Designing a minibinder against dihydroorotase from Christiangramia

Target sequence: MKTILSLLFGFFISISAHAQEIPEVVVGETLEIGEAQQYGYAQIKLPPSNFILKQVGMLNFNDLKGTQVVVSKIKPSGNDEKTVILKRKDGKKFFGKFPFIKASYPKALVSGELNKV

Starting binder sequence: SEEEEIVKMLKFFLKDIEAYEKWYIENYLPEAEDKKEAEEYLKFLKDTREALKELLKSEKPFQNKKAARKLLEFLKKLGMKELYERLKKAVEEN

Structure prediction before any mutation:
Amino acid sequence: MKTILSLLFGFFISISAHAQEIPEVVVGETLEIGEAQQYGYAQIKLPPSNFILKQVGMLNFNDLKGTQVVVSKIKPSGNDEKTVILKRKDGKKFFGKFPFIKASYPKALVSGELNKV
Amino acid sequence: SEEEEIVKMLKFFLKDIEAYEKWYIENYLPEAEDKKEAEEYLKFLKDTREALKELLKSEKPFQNKKAARKLLEFLKKLGMKELYERLKKAVEEN
Repeated sequence: MKTILSLLFGFFISISAHAQEIPEVVVGETLEIGEAQQYGYAQIKLPPSNFILKQVGMLNFNDLKGTQVVVSKIKPSGNDEKTVILKRKDGKKFFGKFPFIKASYPKALVSGELNKV
Repeated sequence: SEEEEIVKMLKFFLKDIEAYEKWYIENYLPEAEDKKEAEEYLKFLKDTREALKELLKSEKPFQNKKAARKLLEFLKKLGMKELYERLKKAVEEN
């Protein structure tokens, strides 16, 4: 009885741990930029938005949601975190200026700032 | 006044350039494909920041023609037409 219960408990933990597995990311994969968090994107590392730049139109973050991006490089970042280098799928520059941006993965996926497509 | 509004805009821009320079060093420069071009742009950001600081430290910013002309050059390269024209006019009127 007690030995059988221990085996079932261990089996249940294993199933639960497997169900929480974070999807892998690979070079060439298409992702989509999702919703910003409360104060903007935290896991996608964007140029700082501020009052004066927004007013003169240098940086406009309103059109980021829904942008499809391609993973061009993946770098280890320690503690199971990766840095993903992202280029726009349409070949255009972010904000008309930057050919790439970077993000923390899987944090950006967990936060909803990046989504699998 | 127009001059007070321009000074306020320049102070915000200084904070913006400082934050942008930090982001660029930490998040863009290490991954840039053309390191020489990226380093030249970083120097441009640093020079812009220094020109802003020099002008804003002046007792009479719009009479500091040397610092103002340097900053105007950078504003033009950044494509900041409104601030460029407003600063240029204020400097010319002093």

All structures and binding effects described here are inferred by computation, not observed in experiments.

What happens when the starting design, the first baseline, takes A19S in helix 1 and E31V in the following loop?

Prediction: Computed binding drops sharply. In the baseline, Ala19 rests against the target's Pro48, while Glu31 lies against its Ile85 and Phe100 and forms a salt bridge with its Lys75. Serine is more polar than alanine and valine cannot pair with lysine, so either could be costly, but the variant has no reliable pose to inspect.

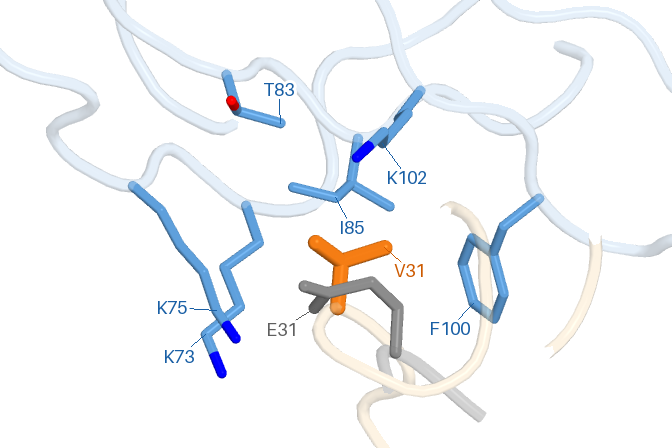
E31V near target Lys75, Ile85 and Phe100, with the old side chain gray, the new one orange and target residues blue. In every panel, a dashed line is a polar contact in that particular model; the discussion ignores those that don't recur across predictions.

How do N27E and Y28W, neighbors in helix 1, fare?

Prediction: The calculation strongly disfavors them. Glu27 turns a contact with the target's Lys102 into a salt bridge, and Trp28 meets the target's Phe98, Pro99 and Phe100 just as tyrosine did. These plausible contacts do not explain the loss.

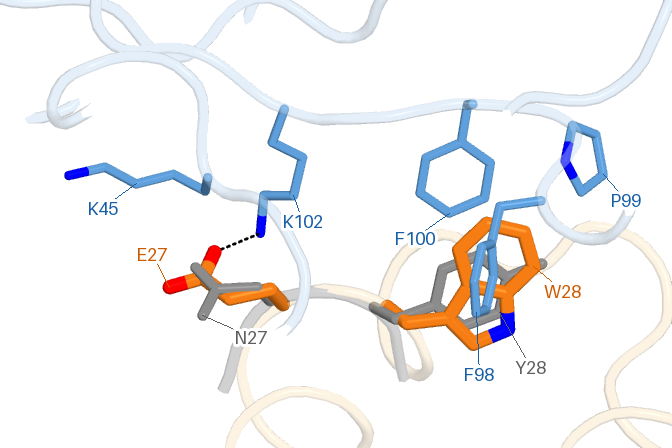
Y28W and N27E with target Phe98, Pro99, Phe100 and Lys102.

What about Y20W and N27Y, both in helix 1?

Prediction: The variant ranks worse. Trp20 keeps the target's Pro47 and Phe98 but trades Pro48 for Leu53. Tyr27 adds contact with the target's Lys45 and a backbone hydrogen bond to Lys102, and salt bridges appear elsewhere. The larger rings may fit less well despite these additions.

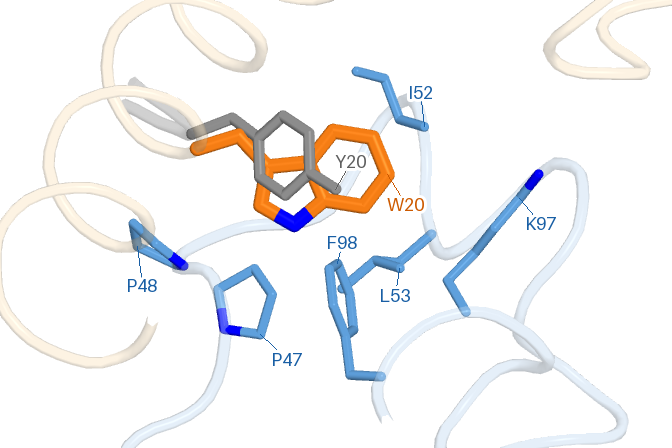
Y20W among target Pro47, Pro48, Leu53 and Phe98.

What do E26M and N27R do late in helix 1?

Prediction: They rank much worse, with no dependable placement on the target. In the baseline, Glu26 grazes the target's Lys102 and Asn27 lies against it. Removing a negative charge and adding a positive one beside a lysine could be repulsive.

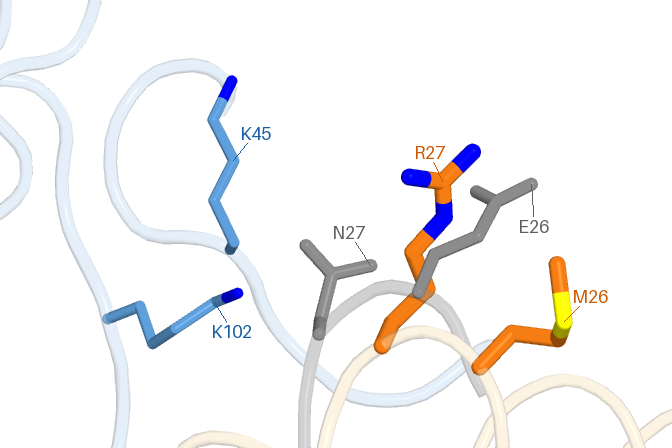
N27R and E26M near target Lys45 and Lys102.

How does Y28F in helix 1 combine with E31P in the loop?

Prediction: Computed binding goes down. Phe28 retains the tyrosine's partners. Pro31 still touches the target's Ile85 and Phe100 but loses Lys75 and its salt bridge. That loss, or proline's restricted backbone, may matter, although the missing hydroxyl at 28 could too.

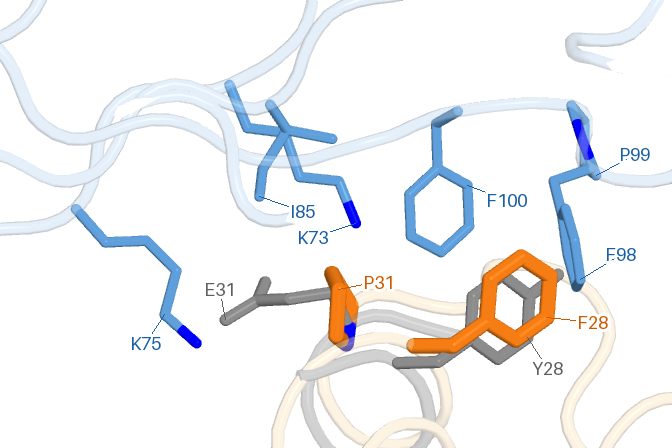
E31P and Y28F with target Lys75, Ile85, Phe98 and Phe100.

What if the same positions take Y28K and E31G?

Prediction: This pair is heavily disfavored, and its pose is uncertain. Lysine replaces a ring that sat against the target's nonpolar Phe98, Pro99 and Phe100, while glycine removes the side chain that reached its Lys75 and Ile85. Both plausibly weaken this end of the interface.

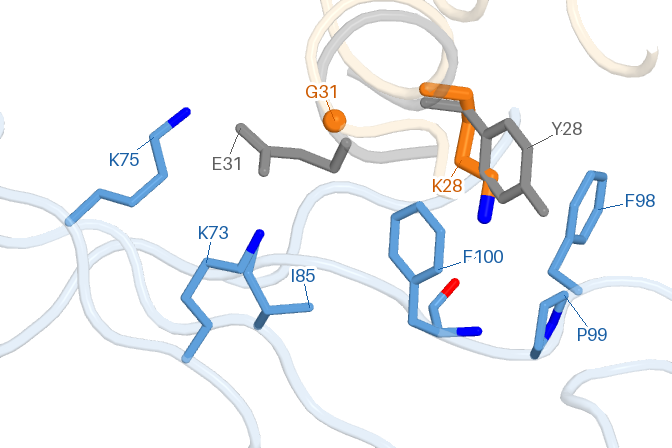
E31G and Y28K overlaid on the earlier design's pose, near target Ile85, Phe98 and Phe100.

What follows from D16K in helix 1 and E33L in the loop?

Prediction: The design ranks worse. Asp16 lay against the target's Asn50, whereas Lys16 only brushes Asn50 and Phe51. Leu33 gives up the salt bridge to the target's Lys87 and finds no lasting partner. Losing acidic groups may be unhelpful on this lysine-rich surface.

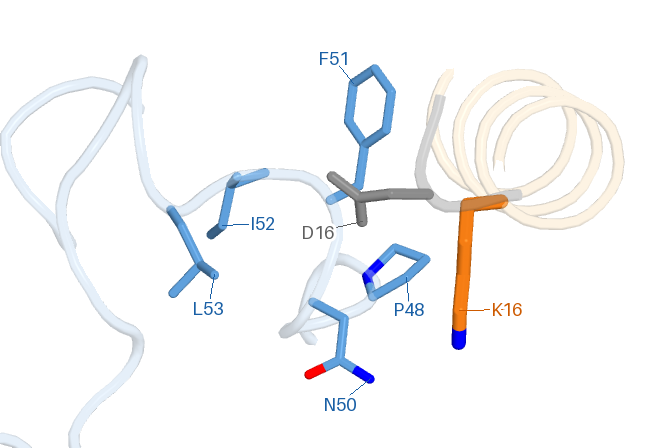
D16K beside target Asn50 and Phe51.

How do E3R, early in helix 1, and E31Y in the loop compare with the baseline?

Prediction: Computed binding goes up, and this variant becomes the baseline. Position 3 has no persistent target contact before or after. Tyr31 forfeits the salt bridge but still meets the target's Lys75, Ile85 and Phe100, and adds Thr83 and Lys102, with a hydrogen bond to the latter. A ring can cover both nonpolar residues and the carbon chains of lysines, making it the likelier contributor, though it is not tested alone.

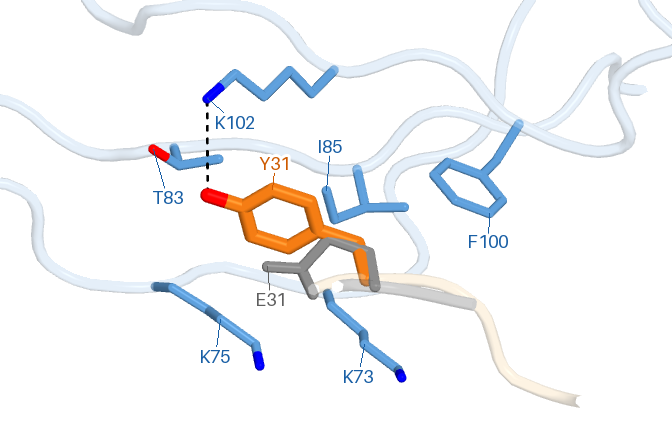
E31Y with target Lys75, Thr83, Ile85, Phe100 and Lys102.

What is the effect of E26A in helix 1 with Y31R in the loop?

Prediction: The variant ranks far worse and cannot be placed with confidence. Arginine replaces the ring with a positive charge near the target's Lys75 and Lys102, while alanine removes an acid at the edge of Lys102. Charge repulsion and lost packing are reasonable suspects.

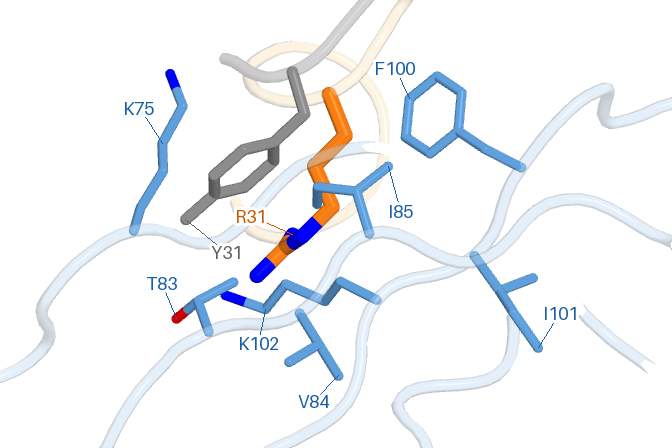
Y31R overlaid on the earlier design's pose, near target Lys75, Ile85 and Lys102.

Where do N27V in helix 1 and A32L in the loop leave the design?

Prediction: Computed binding falls steeply, and no trustworthy pose emerges. Baseline Asn27 touches the target's Lys45 and hydrogen-bonds to its Lys102, a bond that valine's side chain cannot make. Ala32 sits against the target's Phe100, where leucine may be too bulky.

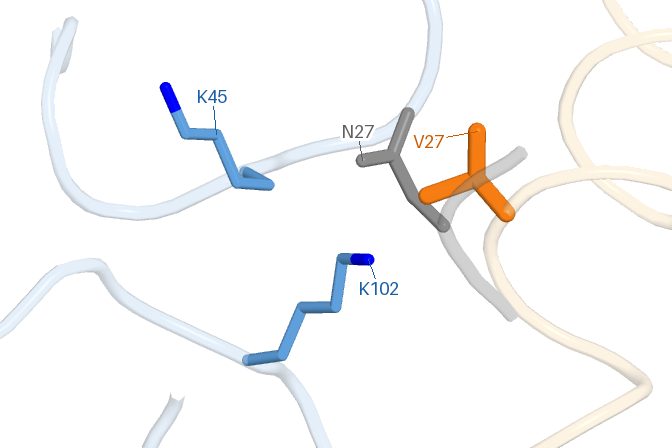
N27V near target Lys45 and Lys102.

What comes of L42A in helix 2 and E73S in helix 3?

Prediction: The calculation favors the pair, and both are carried forward. Neither position has a sustained target contact before or after, so the contacts leave the gain unexplained. An indirect effect on how the helices sit together is possible.

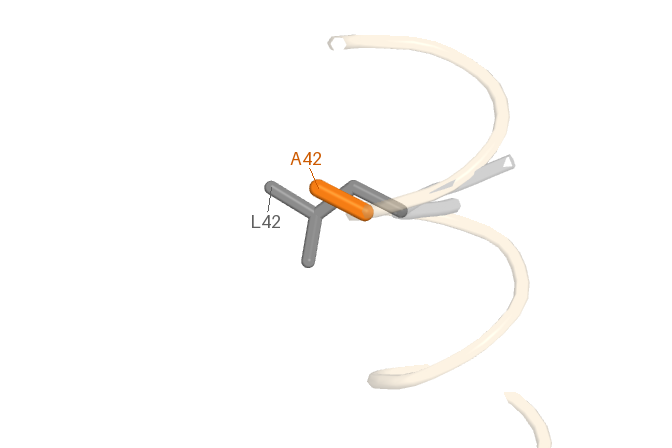
L42A, with no target residue close enough to draw.

How does the baseline respond to W23F in helix 1 with A32L in the loop?

Prediction: It ranks much worse. Phe23 keeps the target's Leu46, Pro47 and Pro48 but loses Phe98 and, lacking tryptophan's ring NH, the hydrogen bonding to the Lys45 and Leu46 backbone. Leu32 still touches the target's Phe100. The binder's Asp16 and Glu33 also lose salt bridges. Tryptophan looks important, but A32L appears in both this variant and the previous large decline and may share responsibility.

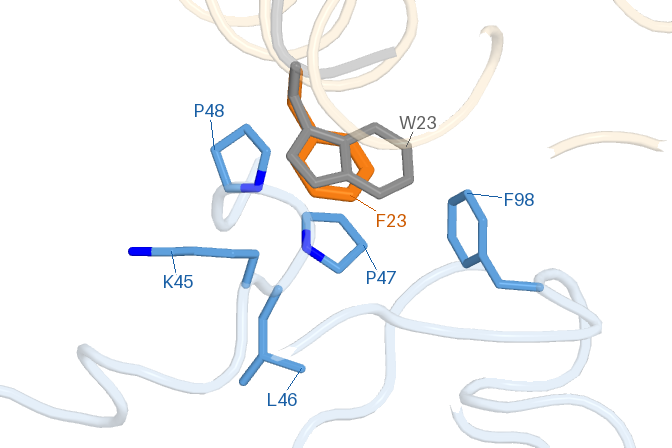
W23F with target Lys45, Leu46, Pro47, Pro48 and Phe98.

What about K36E in helix 2 and M80A in the loop after helix 3?

Prediction: Computed binding is essentially unchanged, so the baseline stays. Position 36 remains out of steady contact, and Ala80 loses methionine's contact with the target's Lys54. The binder's Asp16 swaps its salt bridge to Lys54 for a hydrogen bond to Asn50, and its Phe13 gains the target's Ile52. These shifts may offset one another.

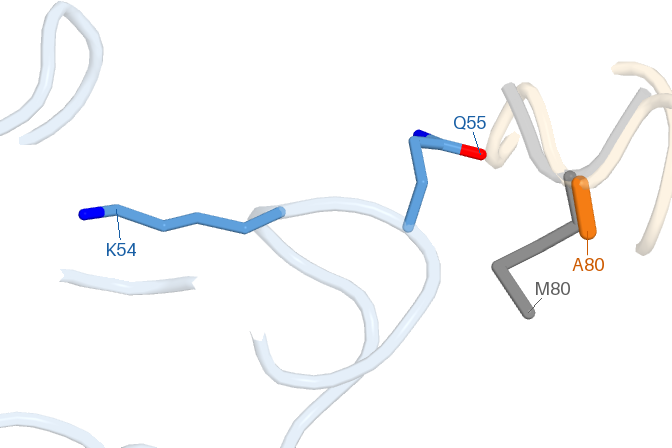
M80A near target Lys54 and Gln55.

What happens with D16I and W23M in helix 1?

Prediction: The variant is strongly disfavored, with no reliable binding geometry. Isoleucine cannot reproduce Asp16's salt bridge to the target's Lys54, and methionine has neither Trp23's broad ring nor its hydrogen-bond donor. Since the previous variant loses that salt bridge at little net cost, the tryptophan is the stronger suspect.

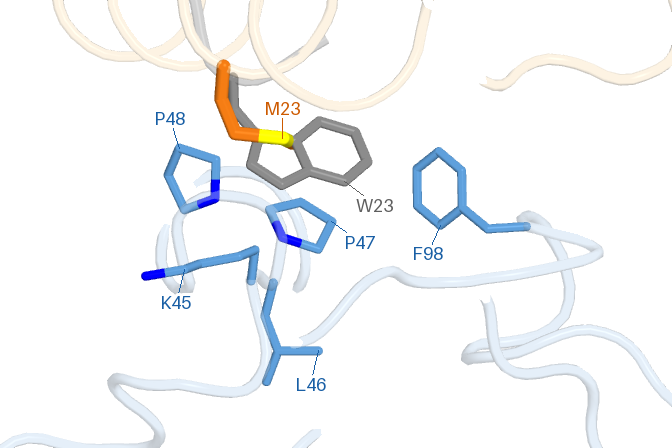
W23M overlaid on the earlier design's pose, near target Leu46, Pro47, Pro48 and Phe98.

How do I6L in helix 1 and L78E in helix 3 fare?

Prediction: They rank better and join the baseline. Position 6 has no stable target contact in either form. Position 78 exchanges a backbone hydrogen bond with the target's Gln55 for a salt bridge with its Lys97. This charge pairing is a plausible source of the gain, though I6L may contribute indirectly.

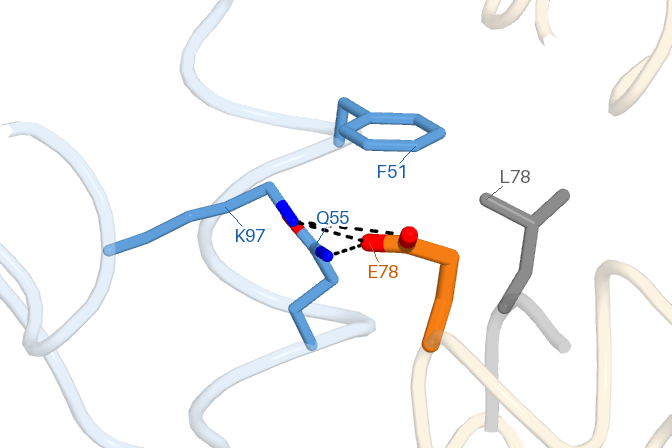
L78E with target Phe51, Gln55 and Lys97.

What do F13V in helix 1 and E78N in helix 3 change?

Prediction: Computed binding declines. Val13 touches the target's Ile52 instead of Phe51, and neutral Asn78 only skims its Val56 and Lys97. An aromatic contact and a salt bridge disappear together, so their costs cannot be separated.

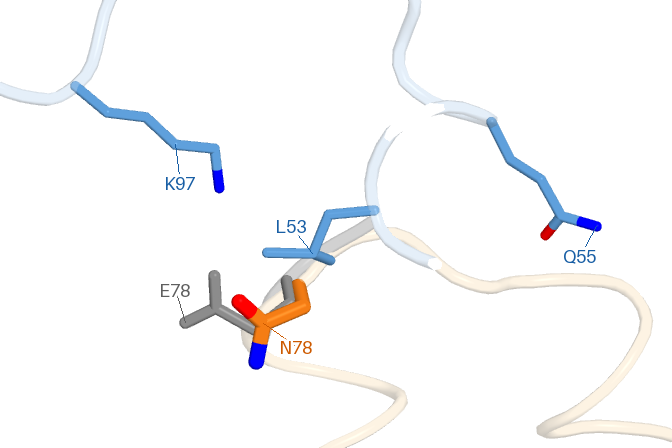
E78N near target Gln55 and Lys97.

How about F13W in helix 1 with F74W in helix 3?

Prediction: The calculation disfavors them. Both phenylalanines lay against the target's Phe51, and both tryptophans meet Ile52 instead. Although the binder's Tyr24 gains contact with the target's Phe98, the bigger rings may spoil the fit around Phe51.

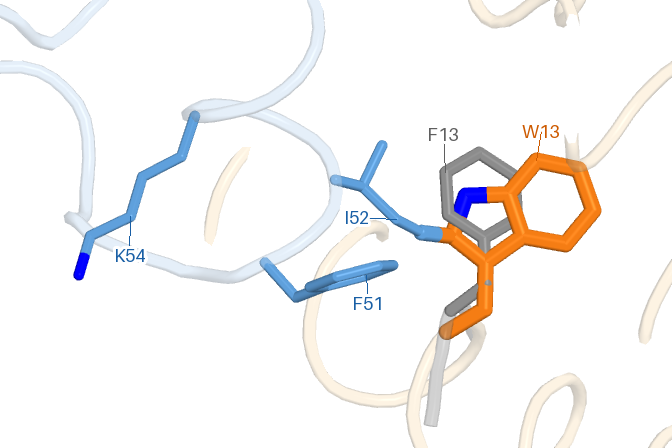
F13W with target Phe51, Ile52 and Lys54.

What results from Y31D in the loop and Y41M in helix 2?

Prediction: The variant ranks worse. Asp31 forms salt bridges with the target's Lys75 and Lys102 but no longer reaches Thr83. Met41 loses tyrosine's hydrogen bond to the target's Lys97. The binder's Asn27 also loses its earlier contacts with Lys45 and Lys102, making a backbone hydrogen bond to Lys102 instead. The new charge pairs apparently do not compensate.

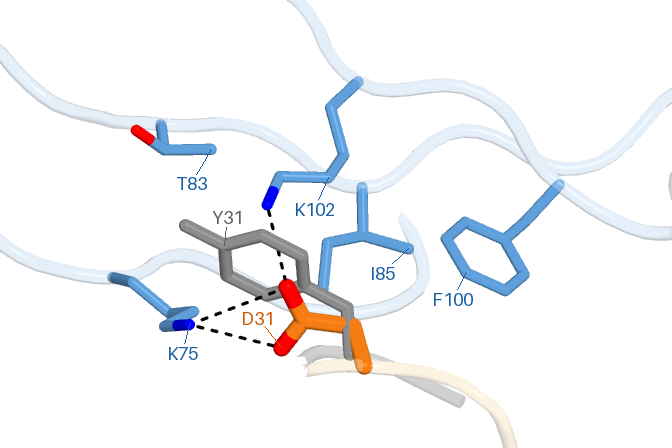
Y31D with target Lys75, Thr83, Ile85 and Lys102.

And if Y31D is paired with Y41F?

Prediction: Computed binding again goes down. Asp31 and Asn27 behave as in the previous variant. Phe41 touches the target's Lys97 but has no hydroxyl for a hydrogen bond. Both variants remove the ring at 31 and the hydroxyl at 41, so either loss could matter.

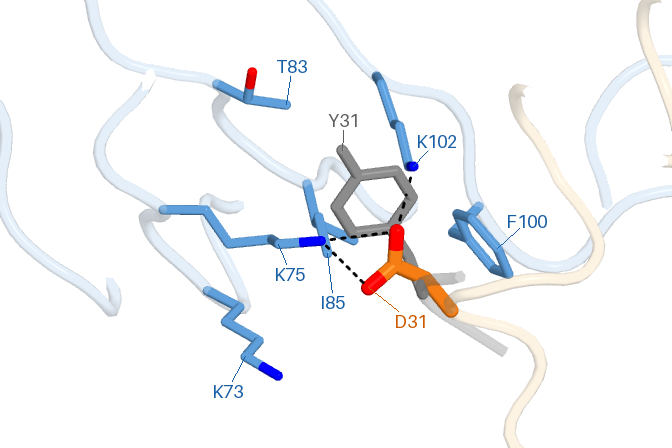
Y31D near target Lys73, Lys75, Phe100 and Lys102.

The best design carries E3R, I6L, E31Y, L42A, E73S and L78E. It ranks far better than the start, and its interface is predicted with confidence.

Final binder sequence: SEREELVKMLKFFLKDIEAYEKWYIENYLPYAEDKKEAEEYAKFLKDTREALKELLKSEKPFQNKKAARKLLSFLKKEGMKELYERLKKAVEEN

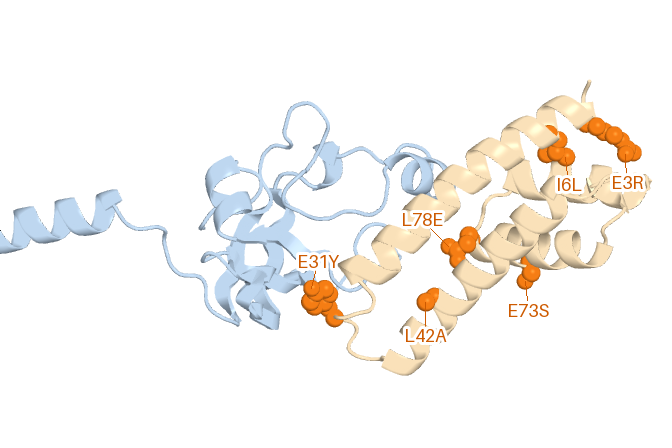
The final complex, with the target pale blue, the binder pale orange and side chains that differ from the start as orange spheres.

The predictions favor a well-fitted aromatic face against this target. The binder's Tyr20 and Trp23 cover the target's Pro47, Pro48 and Phe98, with tryptophan also hydrogen-bonding to the backbone. Binder Tyr28 meets target Phe98, Pro99 and Phe100, and binder Tyr31 spans the patch around Ile85. The target's Phe51 is surrounded by the binder's Phe13, Ile17, Tyr20, Phe74 and Met80, though the methionine appears replaceable. Small alanines at binder positions 19 and 32 suit the target's Pro48 and Phe100.

Around this face, the calculation favors polar partners for the target's lysines: Asn27 for Lys102, Glu33 for Lys87, and Tyr41 and Glu78 for Lys97. It argues against positive charges near those lysines, replacing Trp23, enlarging the rings at 13, 20, 28 and 74, and trading Tyr31 for extra salt bridges. Because every variant pairs two mutations, these preferences for individual positions remain inferences.